User: The target is a nucleoside phosphorylase domain-containing protein from Spirochaetota: MGTLFLAATFFEARALLVQNDFIKLKRNLFKRGNDFLFITGIGKSNVIKSLEIFEEMVPEKIVNFGIAGAVSPLEIGSSFIPQQVLSELMLQSNIILKENVLITVELPVSDFSDFRREKRLSDFQDAIFAVDMEAYWISCYSEMFYDLHPVFLKIISDYGSIDFQSQFSNRKEILLKNLSELLFCNI

The starting design is a 69-residue minibinder: SVKEILRKAVNDWLSGKISKSEILKKLRDIKAENKSAFRDRKLHRSLFDIYVFVKNNRKDALKEIIEKL

Computed backbone of the complex, before any changes:
Amino acid sequence: MGTLFLAATFFEARALLVQNDFIKLKRNLFKRGNDFLFITGIGKSNVIKSLEIFEEMVPEKIVNFGIAGAVSPLEIGSSFIPQQVLSELMLQSNIILKENVLITVELPVSDFSDFRREKRLSDFQDAIFAVDMEAYWISCYSEMFYDLHPVFLKIISDYGSIDFQSQFSNRKEILLKNLSELLFCNI
Amino acid sequence: SVKEILRKAVNDWLSGKISKSEILKKLRDIKAENKSAFRDRKLHRSLFDIYVFVKNNRKDALKEIIEKL
Repeated sequence: MGTLFLAATFFEARALLVQNDFIKLKRNLFKRGNDFLFITGIGKSNVIKSLEIFEEMVPEKIVNFGIAGAVSPLEIGSSFIPQQVLSELMLQSNIILKENVLITVELPVSDFSDFRREKRLSDFQDAIFAVDMEAYWISCYSEMFYDLHPVFLKIISDYGSIDFQSQFSNRKEILLKNLSELLFCNI
Repeated sequence: SVKEILRKAVNDWLSGKISKSEILKKLRDIKAENKSAFRDRKLHRSLFDIYVFVKNNRKDALKEIIEKL
């Protein structure tokens, strides 16, 4: 009954596995004492399928870590620890937003300037926005089935899916290094 | 049945008898009180979808899902 670490991809999972004290149990599942690392895959369906495996195992803590796209003017490689995690639909509600807001999208966003305009994000002057594809689903599942609020630890990787694809090779080592440092400082 | 309990809870929220925070708590209580029933993967996923639809105020989706329980 320890920490359940969740990463969407093997690339992101390497940030924790560099500690070299996890034992591989299955392709996507690693263990260190009472702690587990599961590689969920990207998006809602993969997250839900992954968390159903752990329904009978009640973790004390859930940590999702990985990369996120910058909608606000954030630097590549900077840390992003959200105070709020929302779906796109919740931006249409009467919510007061402050500080770091992580928006989970169902489809990749190619251009964050279009996304920022379409979602009227300038209307939320006190908020700083990033985007991922998993965190909202992890949050909802954890709240519903574990009565837990996960910790989310993200490193800014891109300004949209086009930028990510073109620049990933140049950025991957600094992203992984900074994600490992973020994990060590906050676990 | 658990399906009837879920349907009633959702209808109470849709009709305004209980608040959003009350229905979200009630869904967790229903899960906790009926653990064996939610080993059924379809019912488990229906419960999760209901929770998300309540959080997002997706009332039309809720009406559809509770009819198909």

How does it sit on the target?

Advisor: On binder helix 3, F48 rests against target I48, C140, Y141 and F145, flanked by binder L47, Y51 and V52. Helix 2 reaches target M144, and salt bridges surround this patch. All structures and binding effects here are computed, so however plausible, they remain unmeasured.

User: Taking that as the working design, should H44Q go into affinity maturation?

Advisor: It is optional; predicted binding seems unaffected, so H44 stays. Glutamine keeps this helix 3 position's hydrogen bonds to target E55 and Y141, which may matter more than the lost packing against E52 and E55.

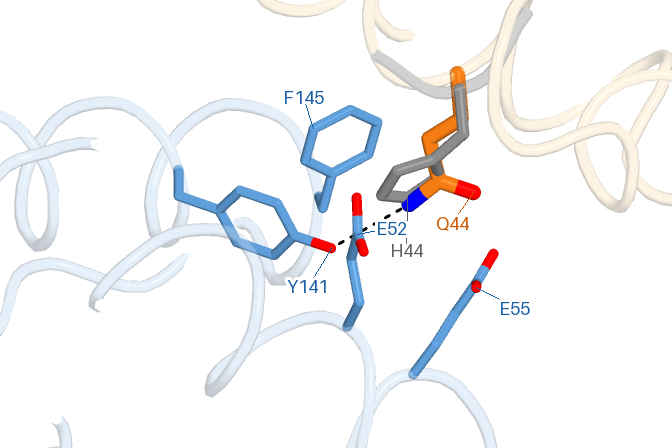
H44Q beside target E52, E55, Y141 and F145, with the old side chain gray, the new orange and target residues blue. Throughout, dashed lines are the polar contacts of just the one model drawn; the description keeps to bonds found in a majority of the models.

User: What happens to binding with L27F?

Advisor: It likely stays put, and L27 remains. Either side chain touches target M144 from helix 2, so the ring apparently adds little.

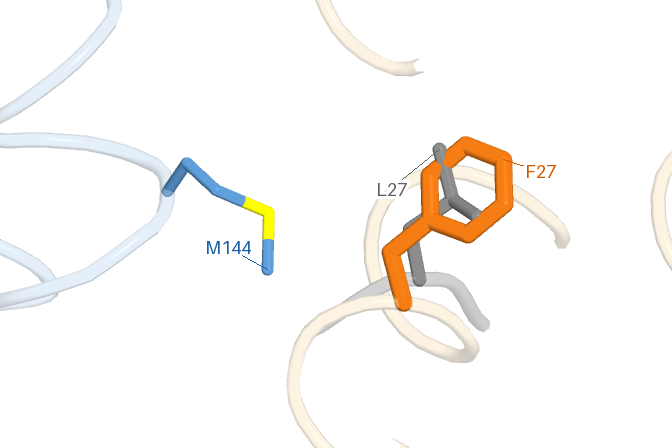
L27F beside target M144.

User: Will R41H let the binder engage more strongly?

Advisor: No, less strongly in the prediction. On helix 3, histidine hydrogen-bonds to target E52, which arginine only grazes. However, binder R45 loses its salt bridge to E52 and approaches target K44, where like charges may repel.

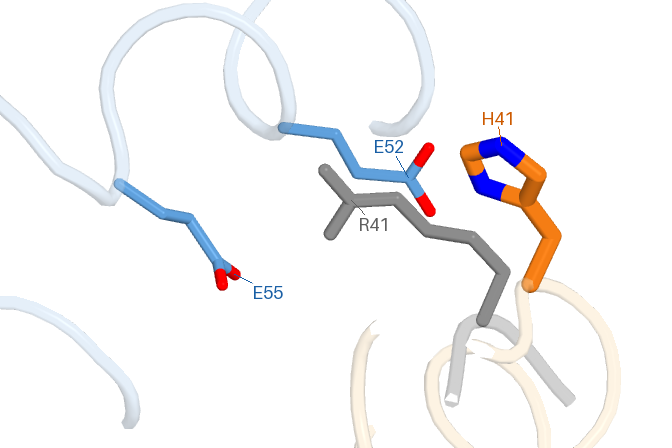
R41H beside target E52 and E55.

User: Should F48H, Y51N and K55Y go forward together?

Advisor: No; they are predicted to undermine binding severely. The original helix 3 residues cover the hydrophobic patch and bond to target E143. No reliable pose emerges for this design, and no single change can be blamed.

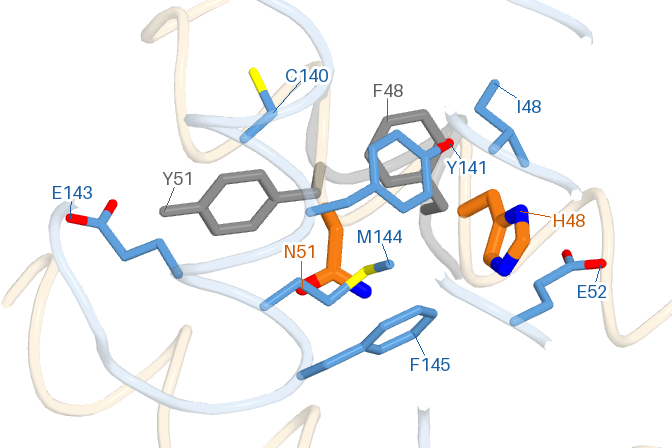
F48H and Y51N near target I48, Y141, E143 and M144.

User: What happens with F48A alone?

Advisor: Binding likely falls sharply, and the binder cannot be placed with confidence. A methyl group presumably cannot fill the ring's space among target I48, C140, Y141 and F145.

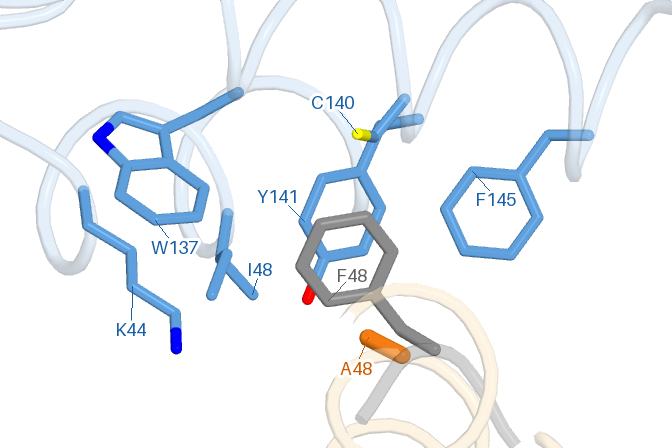
F48A near target I48, C140, Y141 and F145.

User: Will R28K strengthen engagement?

Advisor: Yes, it is predicted to, and K28 joins the working design. Lysine keeps arginine's contact with target M144 from helix 2, adding a salt bridge to D147 and a hydrogen bond to the E143 backbone. Its shorter reach may position the charge better.

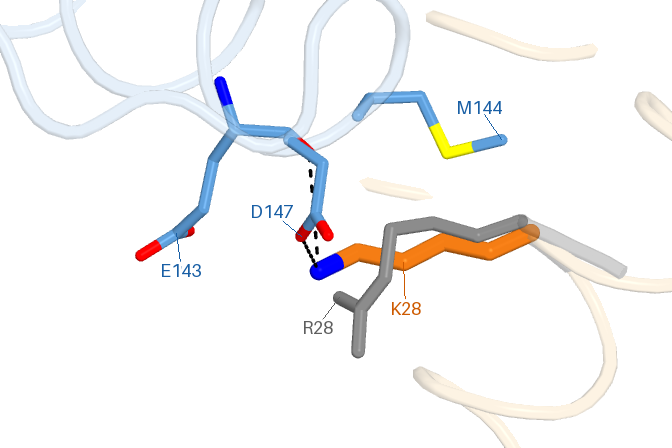
R28K beside target E143, M144 and D147.

User: Do F38I, L47Y and K55R belong in affinity maturation?

Advisor: No; predicted binding suffers greatly. Beforehand, F38 on helix 2 skims target E55, while on helix 3, L47 meets target M144 and F145, and K55 pairs with target E143. Tyrosine might crowd the patch, but without a trustworthy pose the cause stays open.

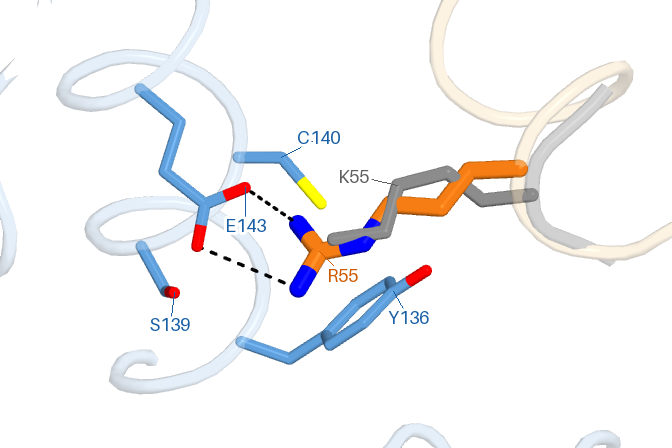
K55R near target Y136, S139, C140 and E143.

User: How does binding respond to H44K?

Advisor: It likely holds level, so H44 stays. Lysine keeps the hydrogen bond to target Y141 and gains a salt bridge to target E55, but binder K31 loses its own bridge there, perhaps an even trade.

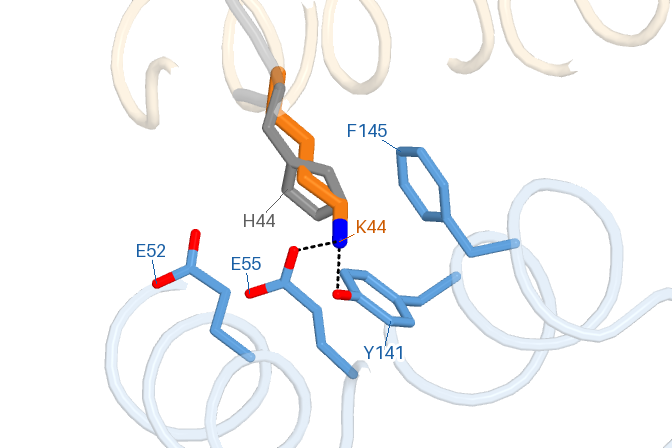
H44K beside target E52, E55, Y141 and F145.

User: Will K31Y make the binder hold more tightly?

Advisor: Yes, according to the prediction, and Y31 enters the working design. This helix 2 position gives up its salt bridge to target E55 but now touches M144 as well as F145. Broader hydrophobic coverage plausibly outweighs the lost polar contacts.

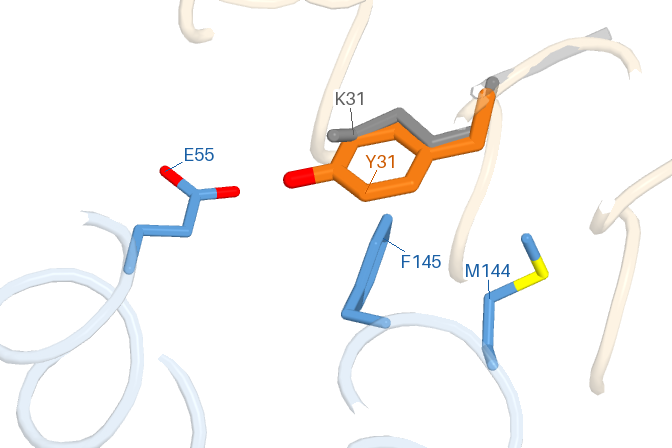
K31Y beside target E55, M144 and F145.

User: Should K28M, R45N and Y51V be taken forward?

Advisor: No; modelled binding is far weaker, with no dependable pose. The changes remove the charges pairing with target D147 and E52, plus the tyrosine lying against C140, E143 and M144. Any of these losses could contribute.

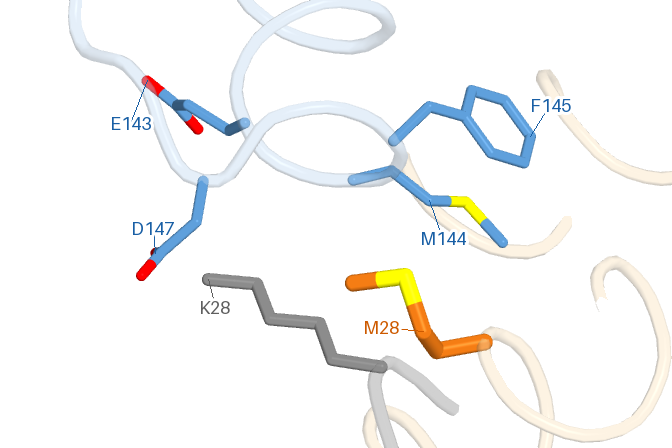
K28M near target E143, M144, F145 and D147.

User: What happens with L27Y, R41P and R58W?

Advisor: Binding likely drops steeply. Binder positions 27 and 58, the latter in a loop, still touch target M144 and L89 respectively. Proline loses arginine's contacts with target E52 and E55, and binder R45 and D49 lose their salt bridges. Proline may disturb helix 3, though its effect is not isolated.

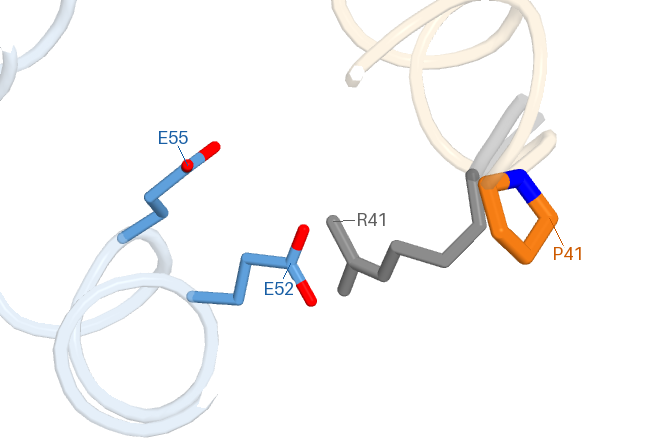
R41P beside target E52 and E55.

User: Will F48K give stronger engagement?

Advisor: No, far weaker engagement is predicted, and the pose is uncertain. Replacing the ring would put a charge among target I48, C140, Y141 and F145, where shedding its water is probably costly.

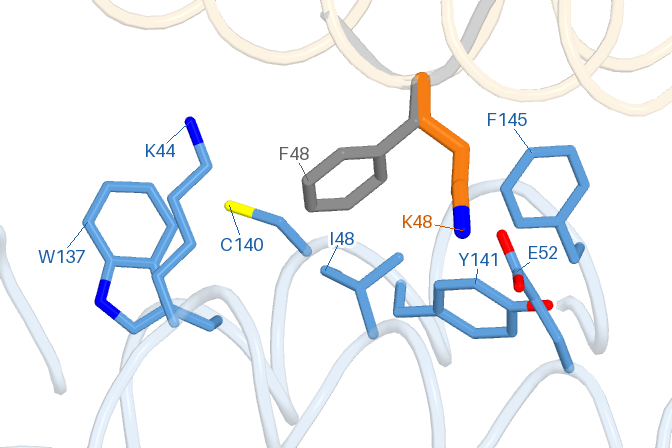
F48K laid onto the earlier design's pose, near target I48, C140, Y141 and F145.

User: Is F48I one for affinity maturation?

Advisor: No; it seems to undermine predicted binding. Isoleucine still meets target C140, Y141 and F145 but misses target I48, and binder Y31 slips off target M144. Shape appears to matter alongside hydrophobicity.

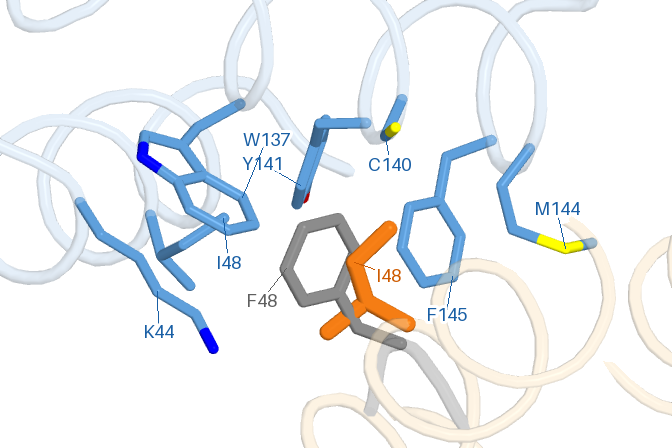
F48I near target I48, C140, Y141 and F145.

User: Where does binding go with L27M, R41Q and Y51Q?

Advisor: Likely far down. Binder M27 retains contact with target M144, but Q41 forfeits the salt bridge to target E55, and Q51 hydrogen-bonds to the target's C140 backbone instead of E143. Losing both charge and aromatic surface may explain the combined effect.

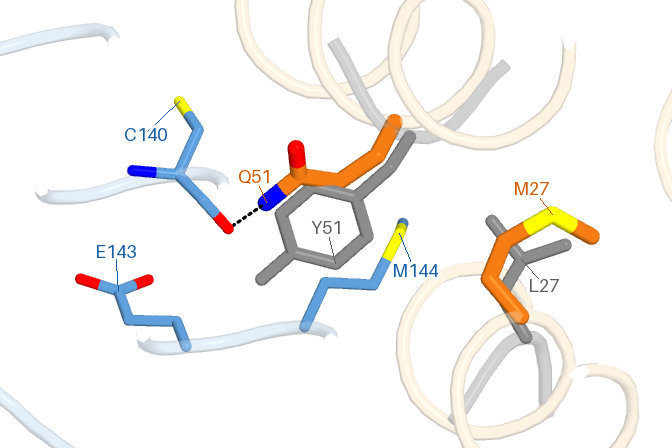
Y51Q and L27M beside target C140, E143 and M144.

User: Will H44K, F48L and R58E let it engage more strongly?

Advisor: Yes, stronger binding is predicted, and all three join the working design. Binder K44 turns a hydrogen bond with target E55 into a salt bridge, L48 keeps all of phenylalanine's partners, and E58 still touches target L89. Binder D49 loses its bridge to target K44. H44K alone looks neutral in an earlier background, so the gain can only be assigned to the set.

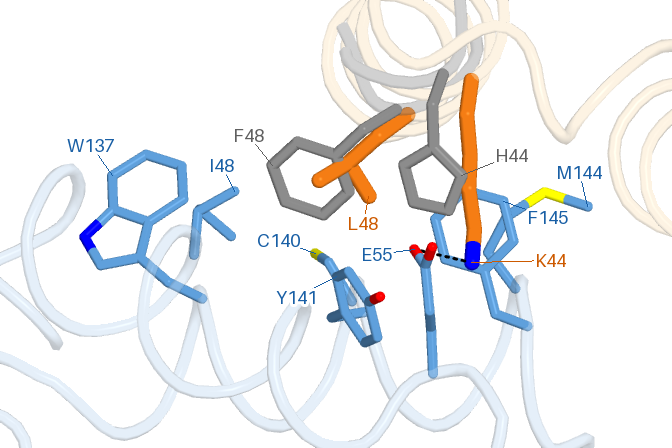
F48L and H44K near target I48, E55, Y141 and F145.

User: Should N56V be included?

Advisor: No; it is expected to weaken binding. On helix 3, asparagine hydrogen-bonds to target S87 and Y136. Valine touches target L89 and M90 but cannot form those bonds, which probably accounts for the loss.

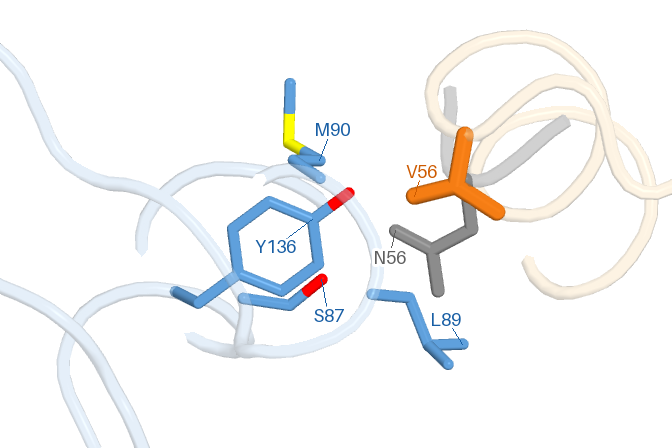
N56V beside target S87, L89, M90 and Y136.

User: What do Y31I, L48F and V52F do to binding?

Advisor: They likely lower it greatly. Binder I31 and F48 keep their positions' partners, while F52 on helix 3 retains target W137 but trades C140 for L89 and Y136. Binder Y51 also leaves target C140. Crowding is possible, but the contacts do not clearly explain so large a fall.

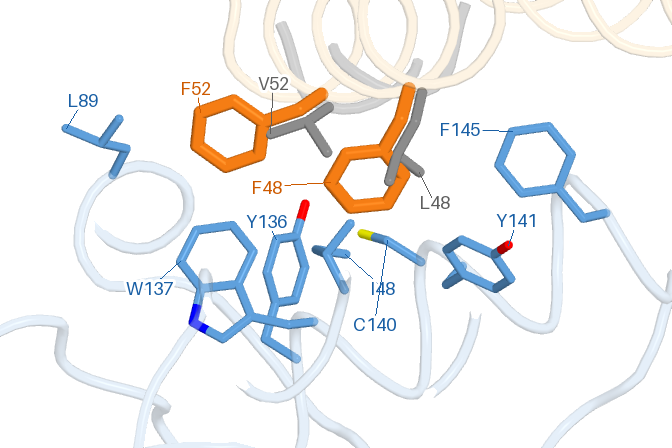
L48F and V52F near target I48, L89, Y136, W137 and C140.

User: Will Y51F tighten the interaction?

Advisor: No, it is predicted to be about as strong, so Y51 stays. Phenylalanine lies against the same target residues, C140, E143 and M144, without the hydrogen bond to E143. A new salt bridge from binder K28 to that glutamate may compensate.

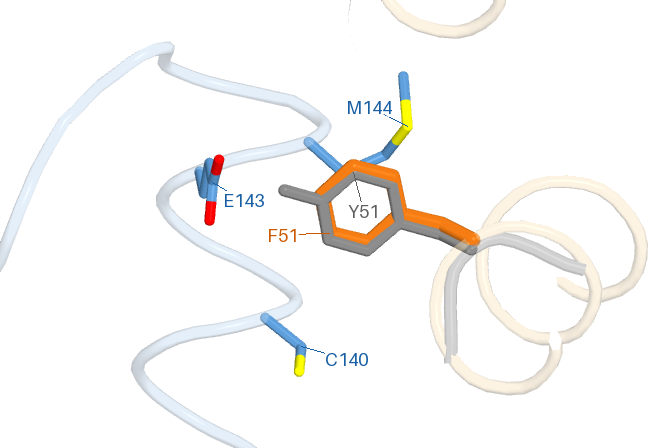
Y51F beside target C140, E143 and M144.

User: Which design comes out best overall?

Advisor: The one carrying R28K, K31Y, H44K, F48L and R58E, which has a confidently modelled interface and far better predicted binding than the start: SVKEILRKAVNDWLSGKISKSEILKKLKDIYAENKSAFRDRKLKRSLLDIYVFVKNNEKDALKEIIEKL

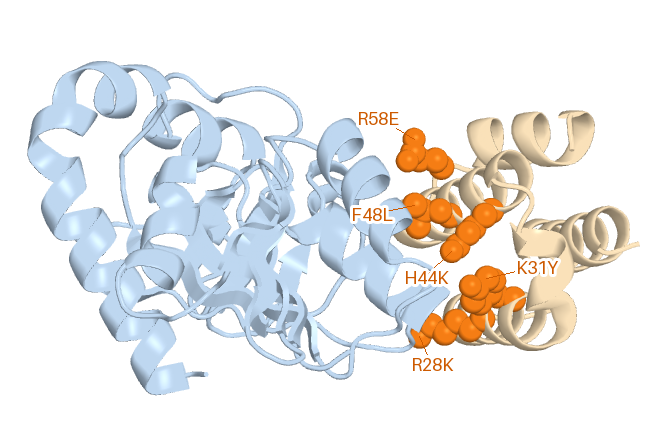
The final complex, with the target pale blue, the binder pale orange and side chains that differ from the start as orange spheres.

User: What does this target want from a binder?

Advisor: The predictions favor a well-fitted hydrophobic center over target I48, C140, Y141, M144 and F145. Binder position 48 suits leucine or phenylalanine, supported by L27, L47, V52, tyrosine at 31 and an aromatic ring at 51.

Around it, they favor positive side chains facing the target's acidic residues: binder K28 with target D147, K55 with target E143, and R41 and R45 with target E52. Binder position 44 accepts histidine, glutamine or lysine near target E55, while N56 supplies hydrogen bonds to target S87 and Y136.

They disfavor alanine, lysine or isoleucine at binder position 48, histidine at 41 and valine at 56. Proline at 41 and bulky rings at 47 or 52 also look risky, though that evidence comes only from combined changes.